# Designing a nanobody against a Micrococcales cytoplasmic protein

A glutamate sits on a strand of the target, a cytoplasmic protein from Micrococcales, offering its negative charge to an approaching nanobody. Nearby lie exposed leucines, a short helix and several loops. All structures and binding outcomes here are computed by a model, not measured.

Target: MVSEDPLVTNPDRYSLLFENEFVRVLDYLDAPGDETSPHEHPNSVMITLTAFHRLLQSGDAEREVALPAGIATWLPAQRHAGRNVGETPTHTIFVELKGVAAGAPDAAAIGPQATIT

Starting nanobody: QVQLQESGGGLVQAGGSLRLSCAASERTPDNPIAGWFRQGPGKEREFAAAINWDVGSTYYADSVKGRFTISRDNDKNTVYLQMNSLKPDDTAVYYCAATGTPYRIRIGNPDSYGYWGQGTQVTVSS

Predicted structure:
Amino acid sequence: MVSEDPLVTNPDRYSLLFENEFVRVLDYLDAPGDETSPHEHPNSVMITLTAFHRLLQSGDAEREVALPAGIATWLPAQRHAGRNVGETPTHTIFVELKGVAAGAPDAAAIGPQATIT
Amino acid sequence: QVQLQESGGGLVQAGGSLRLSCAASERTPDNPIAGWFRQGPGKEREFAAAINWDVGSTYYADSVKGRFTISRDNDKNTVYLQMNSLKPDDTAVYYCAATGTPYRIRIGNPDSYGYWGQGTQVTVSS
């Protein structure tokens, strides 16, 4: 269990879709202008269902993330908050890894790895 | 149709402990999460704790984390809330709840819970 679980910290944005002993799958949905409170993600696969633009924050650091729909990318374990700064809803799936694979938040990590092959 | 019955409420002095129980008439794949909400005097109902019946994952509101422990006994269809280091601010009616659908569950949001118990009063005196 992470200390700032998105299902608890941002209950209007994150929903539980599926869970077993290996993974927990979350659904994230927002609208332009919506924000999240700070929360932690374990290592996870992030899947975009819509194209989006978000501004992510971790402490004093920021990163703008714009991704197309229909990709999968790695989200390193991290603590962040975000805001939808685009003109379309953000709709993403997170497949969170459990156990040793869950990792620990990396203070330098903000958002997903930008490119997958 | 799930029916939930709470027990274990009562009066306790600050610093004390109580254990709440919630017996469910059945468990189905449609209600994978059970939990506890509470409503203090003059306050809105707020999330306290929840547990996934199958995998045992637990969720806690910040206000109770470290003091409350949720657990389950699947053979008895029962969820427990062990409340330690109780404070006067923990005074509330505690409601057992179970999710109404297995899809898109907002754990800390009462709207995701389709079944509710009658509530049990917990009063913490100074």

Numbering runs sequentially along each chain, not by an antibody scheme. Initially, the binder's CDR2 loop surrounds that glutamate, target Glu19, while its CDR3 loop makes backbone hydrogen bonds with target Leu16. Each round alters the running best.

## Round 1: Arg106 to Glu

Binder Arg106, in CDR3, rests against target Pro11 and Ser15. Does the Glu variant lose predicted affinity?

Prediction: Yes, affinity is lost, and Arg stays. Glu still touches Ser15 but leaves Pro11 and sits near target Asp12. Repulsion probably outweighs a new hydrogen bond from binder Asn52 to Glu19.

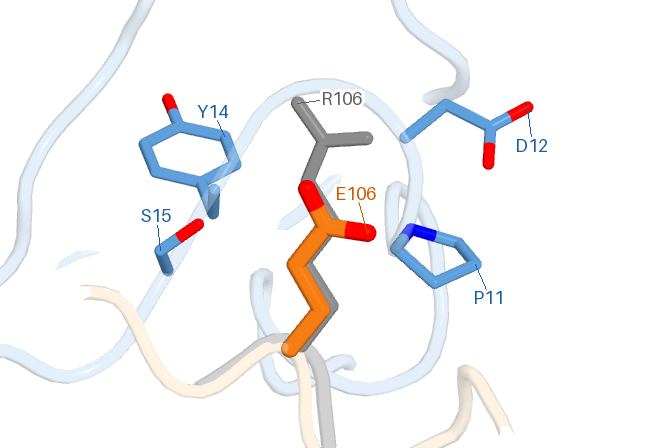
Arg106 to Glu beside Pro11, Asp12, Tyr14 and Ser15, with the old side chain gray, the new orange and target residues blue. The close-ups each come from a single predicted structure, whose polar contacts are dashed; a bond that most other predictions lack is treated as absent in the text.

## Round 2: Asn52 to His

Binder Asn52, in CDR2, only grazes target Glu19. Would His give the target a stronger partner in the model?

Prediction: No, an equivalent one, so Asn remains. His lies against Glu19 and binder Arg106 gains a hydrogen bond to target Ser15, apparently to little net effect.

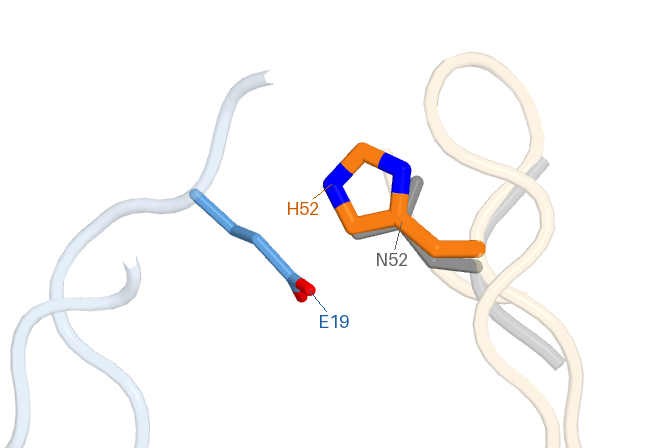
Asn52 to His beside target Glu19.

## Round 3: Pro110 to Glu

Binder Pro110, in CDR3, makes no lasting contact with the target. Is the Glu variant expected to bind more weakly or more strongly?

Prediction: Probably neither; the two are roughly equal, and Pro is retained. Glu also stays clear of the target, which likely explains why its charge is tolerated.

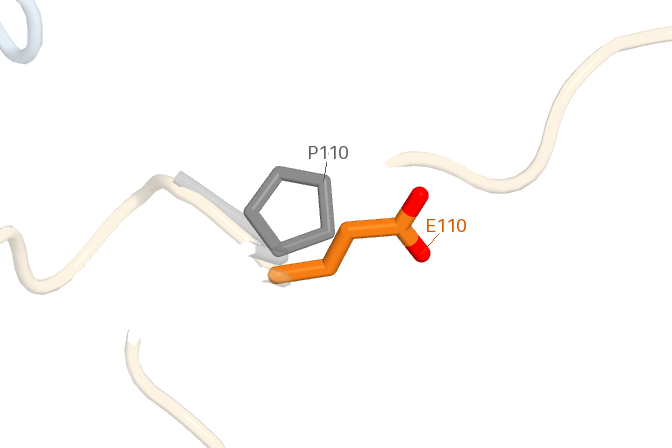
Pro110 to Glu, with no target residue near enough to draw.

## Round 4: Ile107 to Leu

Binder Ile107, in CDR3, leans on Leu7 of the target helix. Could Leu cost the binder some modelled grip?

Prediction: No, the grip is much as before, and Ile stays. Leu keeps the Leu7 contact, suggesting that either hydrophobic shape fits.

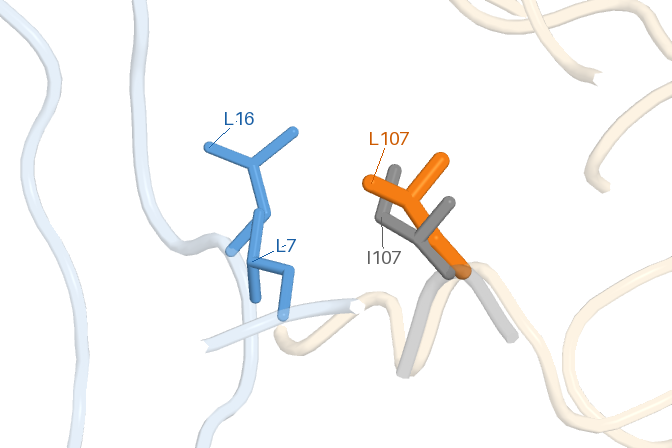
Ile107 to Leu near target Leu7 and Leu16.

## Round 5: Pro102 to Leu and Gly108 to Ser

In CDR3, binder Pro102 brushes target Leu16 and Leu17, while Gly108 brushes target Leu7 and Pro11. Is predicted binding lost with both substitutions?

Prediction: No, it is gained, and the pair enters the running best. Leu102 grazes only Leu17, and Ser108 touches the same residues as Gly, just as lightly. These contacts do not explain the gain, and neither substitution can take sole credit.

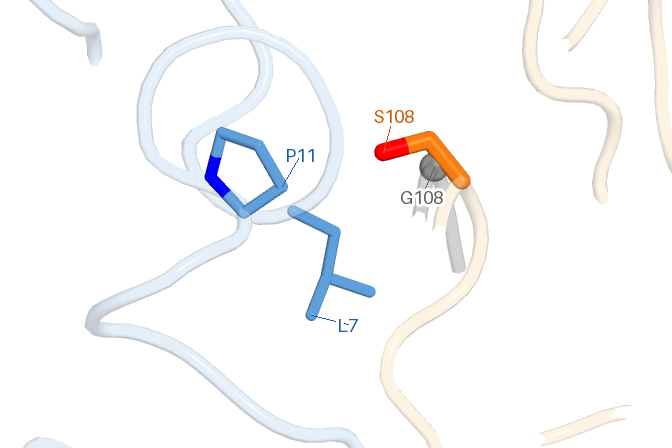
Gly108 to Ser near target Leu7 and Pro11.

## Round 6: Ser108 to Val

Binder Ser108 only skims target Leu7 and Pro11. Assume Val replaces it: is binding predicted to drop?

Prediction: No, it rises, and Val is carried forward. Val settles against target Val8 and Pro11, a nonpolar patch that probably suits its methyl groups better than a hydroxyl.

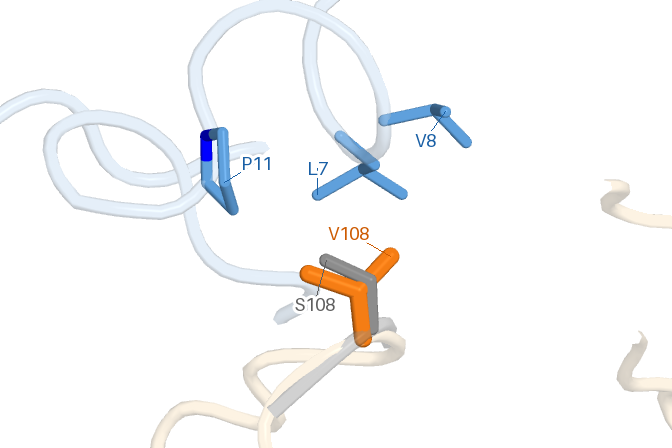
Ser108 to Val near target Leu7, Val8 and Pro11.

## Round 7: Ile105 to Val

Binder Ile105, in CDR3, lies against target Leu16, and their backbones share a hydrogen bond. Does the Val variant lose computed affinity?

Prediction: No, affinity is preserved, and Ile remains. Val loses the packing but keeps the backbone bond, which may matter more. Binder Arg104 also gains contact with target Ser15 and Leu17, perhaps compensating.

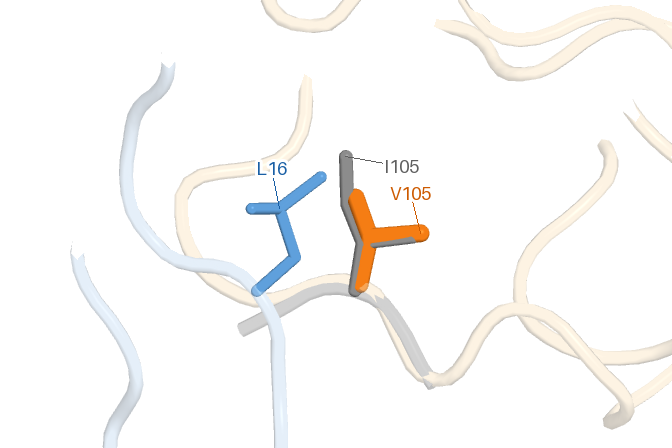
Ile105 to Val beside target Leu16.

## Round 8: Val55 to Gly

Binder Val55, in CDR2, covers target Glu19 and Asn20. Would Gly make a stronger predicted partner than the running best?

Prediction: No, a weaker one, so Val stays. Gly's backbone hydrogen-bonds to target Lys98, while binder Asn52 meets Glu19 and Arg104 meets Ser15. These gains apparently cannot replace Val's packing.

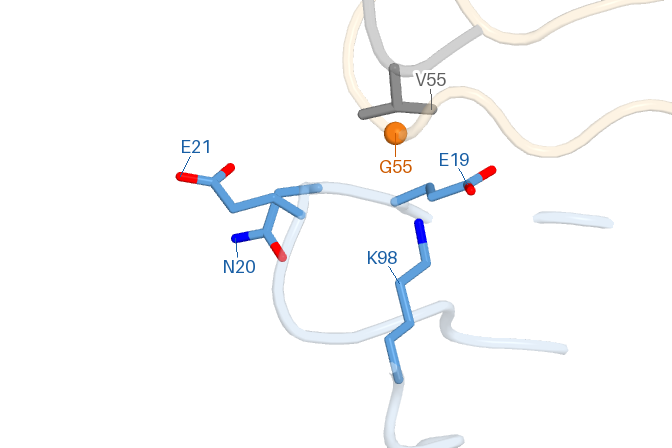
Val55 to Gly near target Glu19, Asn20, Glu21 and Lys98.

## Round 9: Arg106 to Tyr

Binder Arg106 now only brushes target Pro11, Asp12, Tyr14 and Ser15. Is the Tyr variant expected to bind more weakly or more strongly?

Prediction: More strongly, most likely, and Tyr joins the running best. Its ring lies against Tyr14 and Ser15, plausibly supplying a broad surface without the repulsion Glu faced. Elsewhere, binder Arg104 gains contact with target Leu17, and Val108 loses contact with target Val8.

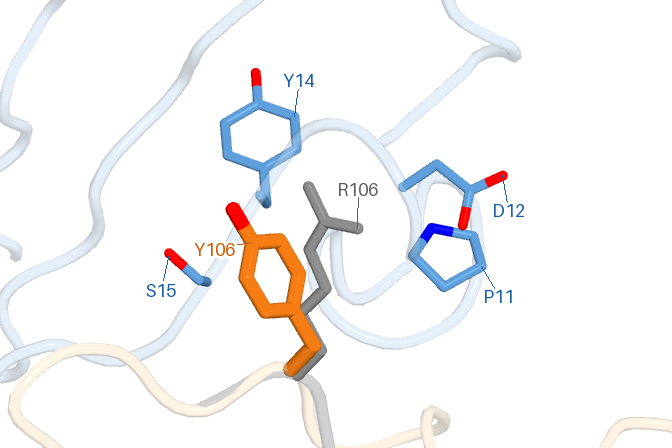
Arg106 to Tyr near target Pro11, Asp12, Tyr14 and Ser15.

## Round 10: Val55 to Gly

With Tyr106 in place, binder Val55 still covers target Glu19 and Asn20. Could Gly cost some modelled grip in this setting?

Prediction: Yes, the grip loosens, and Val is kept. The backbone bond to target Lys98 reappears, and binder Asn52, Ile105 and Val108 gain packing against target Glu19, Leu16 and Val8, respectively. The repeated loss suggests that this position needs a side chain.

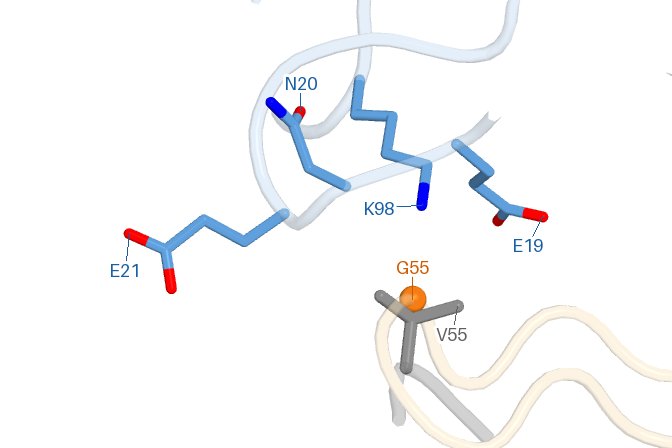
Val55 to Gly beside target Glu19, Asn20, Glu21 and Lys98.

## Round 11: Ser57 to Leu

Binder Ser57, in CDR2, hydrogen-bonds to target Glu19. Is predicted binding lost with Leu?

Prediction: Yes, it declines sharply, so Ser stays. Leu presses against Glu19 but cannot donate a side-chain hydrogen bond, probably leaving the charge covered without that polar partner.

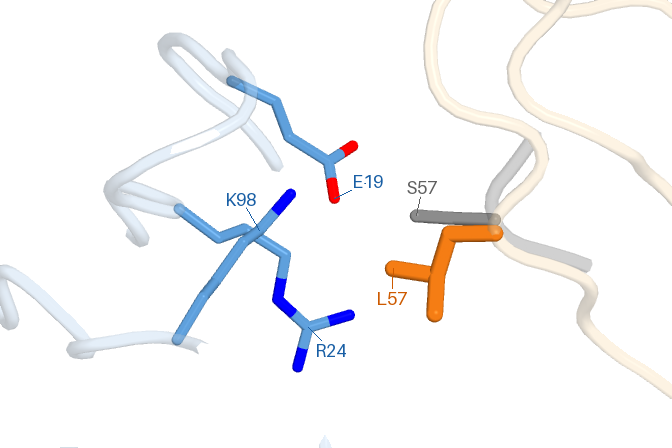
Ser57 to Leu near target Glu19, Arg24 and Lys98.

## Round 12: Ile33 to Thr and Val108 to Tyr

Binder Ile33, in CDR1, rests on target Leu16, and Val108 on target Pro11. Assume both substitutions are made: is binding predicted to drop?

Prediction: Yes, steeply, and neither is kept. The model cannot place this variant reliably, so its contacts are unknown. Thr may weaken hydrophobic packing or Tyr may crowd the helix, but their effects cannot be separated.

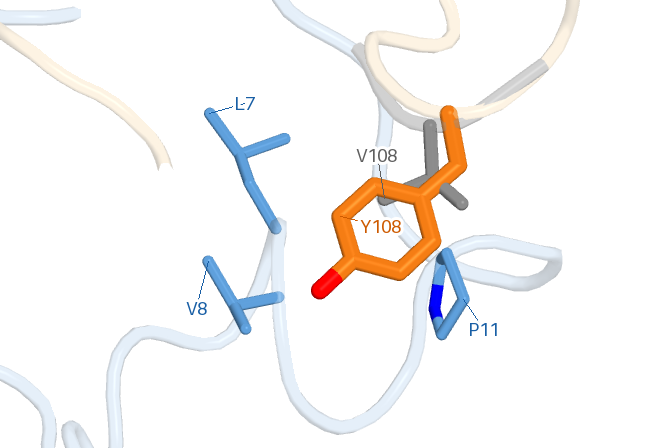
Val108 to Tyr near target Leu7, Val8 and Pro11.

## Round 13: Val108 to Gly

Binder Val108 sits against target Pro11. Does restoring the original Gly lose computed affinity?

Prediction: Yes, a great deal, so Val remains. Gly holds no stable contact with the target. Lost nonpolar packing, perhaps with a floppier loop, is the likely cause.

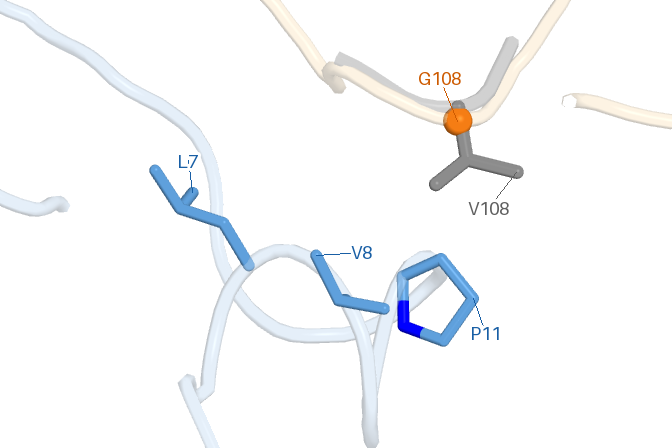
Val108 to Gly near target Leu7, Val8 and Pro11.

## Round 14: Ser57 to Asp

Binder Ser57 offers its hydroxyl to target Glu19. Would Asp give the target a stronger predicted partner?

Prediction: No, a far weaker one, and Ser is retained. No trustworthy binding arrangement emerges, but replacing a hydrogen-bond donor with a negative charge beside Glu19 would plausibly cause repulsion.

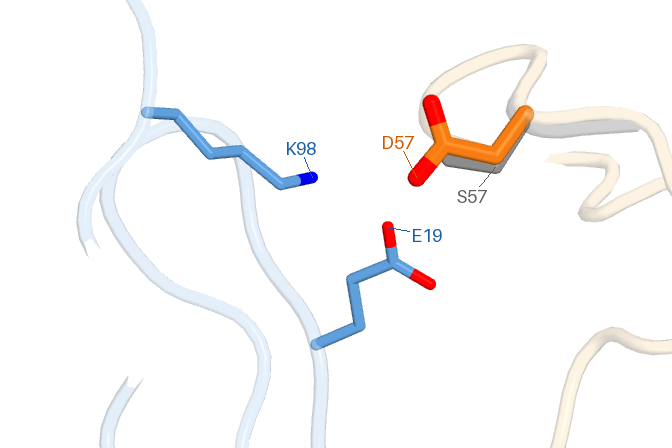
Ser57 to Asp, overlaid on the earlier design's pose, near target Glu19 and Lys98.

## Round 15: Ser57 to Val

Binder Ser57 still holds its hydrogen bond to target Glu19. Is the Val variant expected to bind more weakly or more strongly?

Prediction: More weakly, most likely, so Ser stays. Val merely grazes target Glu19 and Lys98. Like Leu and Asp, it lacks the hydroxyl, which is probably what this position needs.

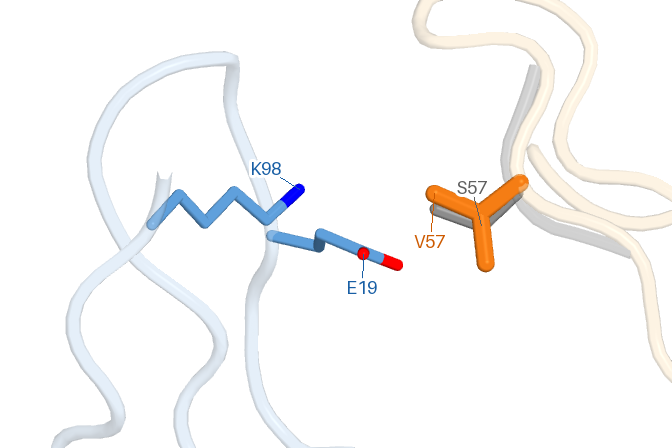
Ser57 to Val near target Glu19 and Lys98.

## Round 16: Arg104 to Met

Binder Arg104, in CDR3, lies along target Ser15 and Leu17 and forms a salt bridge with target Asp27. Could Met cost some modelled grip?

Prediction: Yes, the grip loosens, and Arg is kept. Met touches Leu17 and Asp27 but leaves Ser15 and, being neutral, forms no salt bridge. The missing charge pairing probably explains the loss.

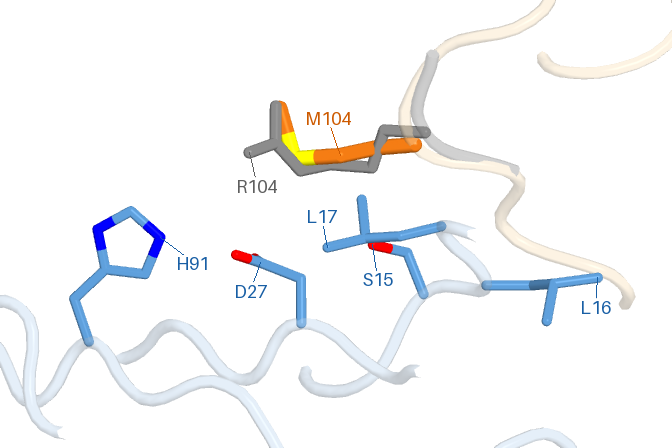
Arg104 to Met near target Ser15, Leu16, Leu17, Asp27 and His91.

## What this target wants

The best design comes from round 9 and carries Pro102 to Leu, Arg106 to Tyr and Gly108 to Val. It is predicted to bind far better than the start, with moderate confidence in the modelled interface.

Final nanobody: QVQLQESGGGLVQAGGSLRLSCAASERTPDNPIAGWFRQGPGKEREFAAAINWDVGSTYYADSVKGRFTISRDNDKNTVYLQMNSLKPDDTAVYYCAATGTLYRIYIVNPDSYGYWGQGTQVTVSS

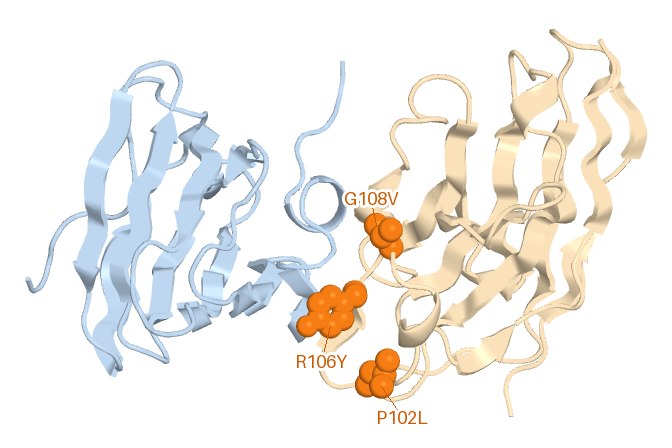
The final complex, with the target pale blue, the binder pale orange and side chains that differ from the start as orange spheres.

Around the target's acidic residues, the predictions favor a hydroxyl at binder position 57 for Glu19, Val55 covering Glu19 and Asn20, and a positive Arg104 for Asp27. Binder Asn52 also hydrogen-bonds to Glu19 in the final model.

Elsewhere they favor close packing: aromatic Tyr106 against target Tyr14 and Ser15, compact Val108 against Pro11, and Ile or Leu at 107 against Leu7. Ile or Val at 105 maintains the backbone bond to target Leu16. Binder Ile33 rests on Leu16 too, and Tyr59 lies against target Asp5, Leu7 and Val8 while hydrogen-bonding to Arg24, though neither's contribution is isolated, nor is that of Leu102.

The predictions disfavor negative charges at binder positions 57 and 106, nonpolar replacements for Ser57 or Arg104, and glycine at 55 or 108.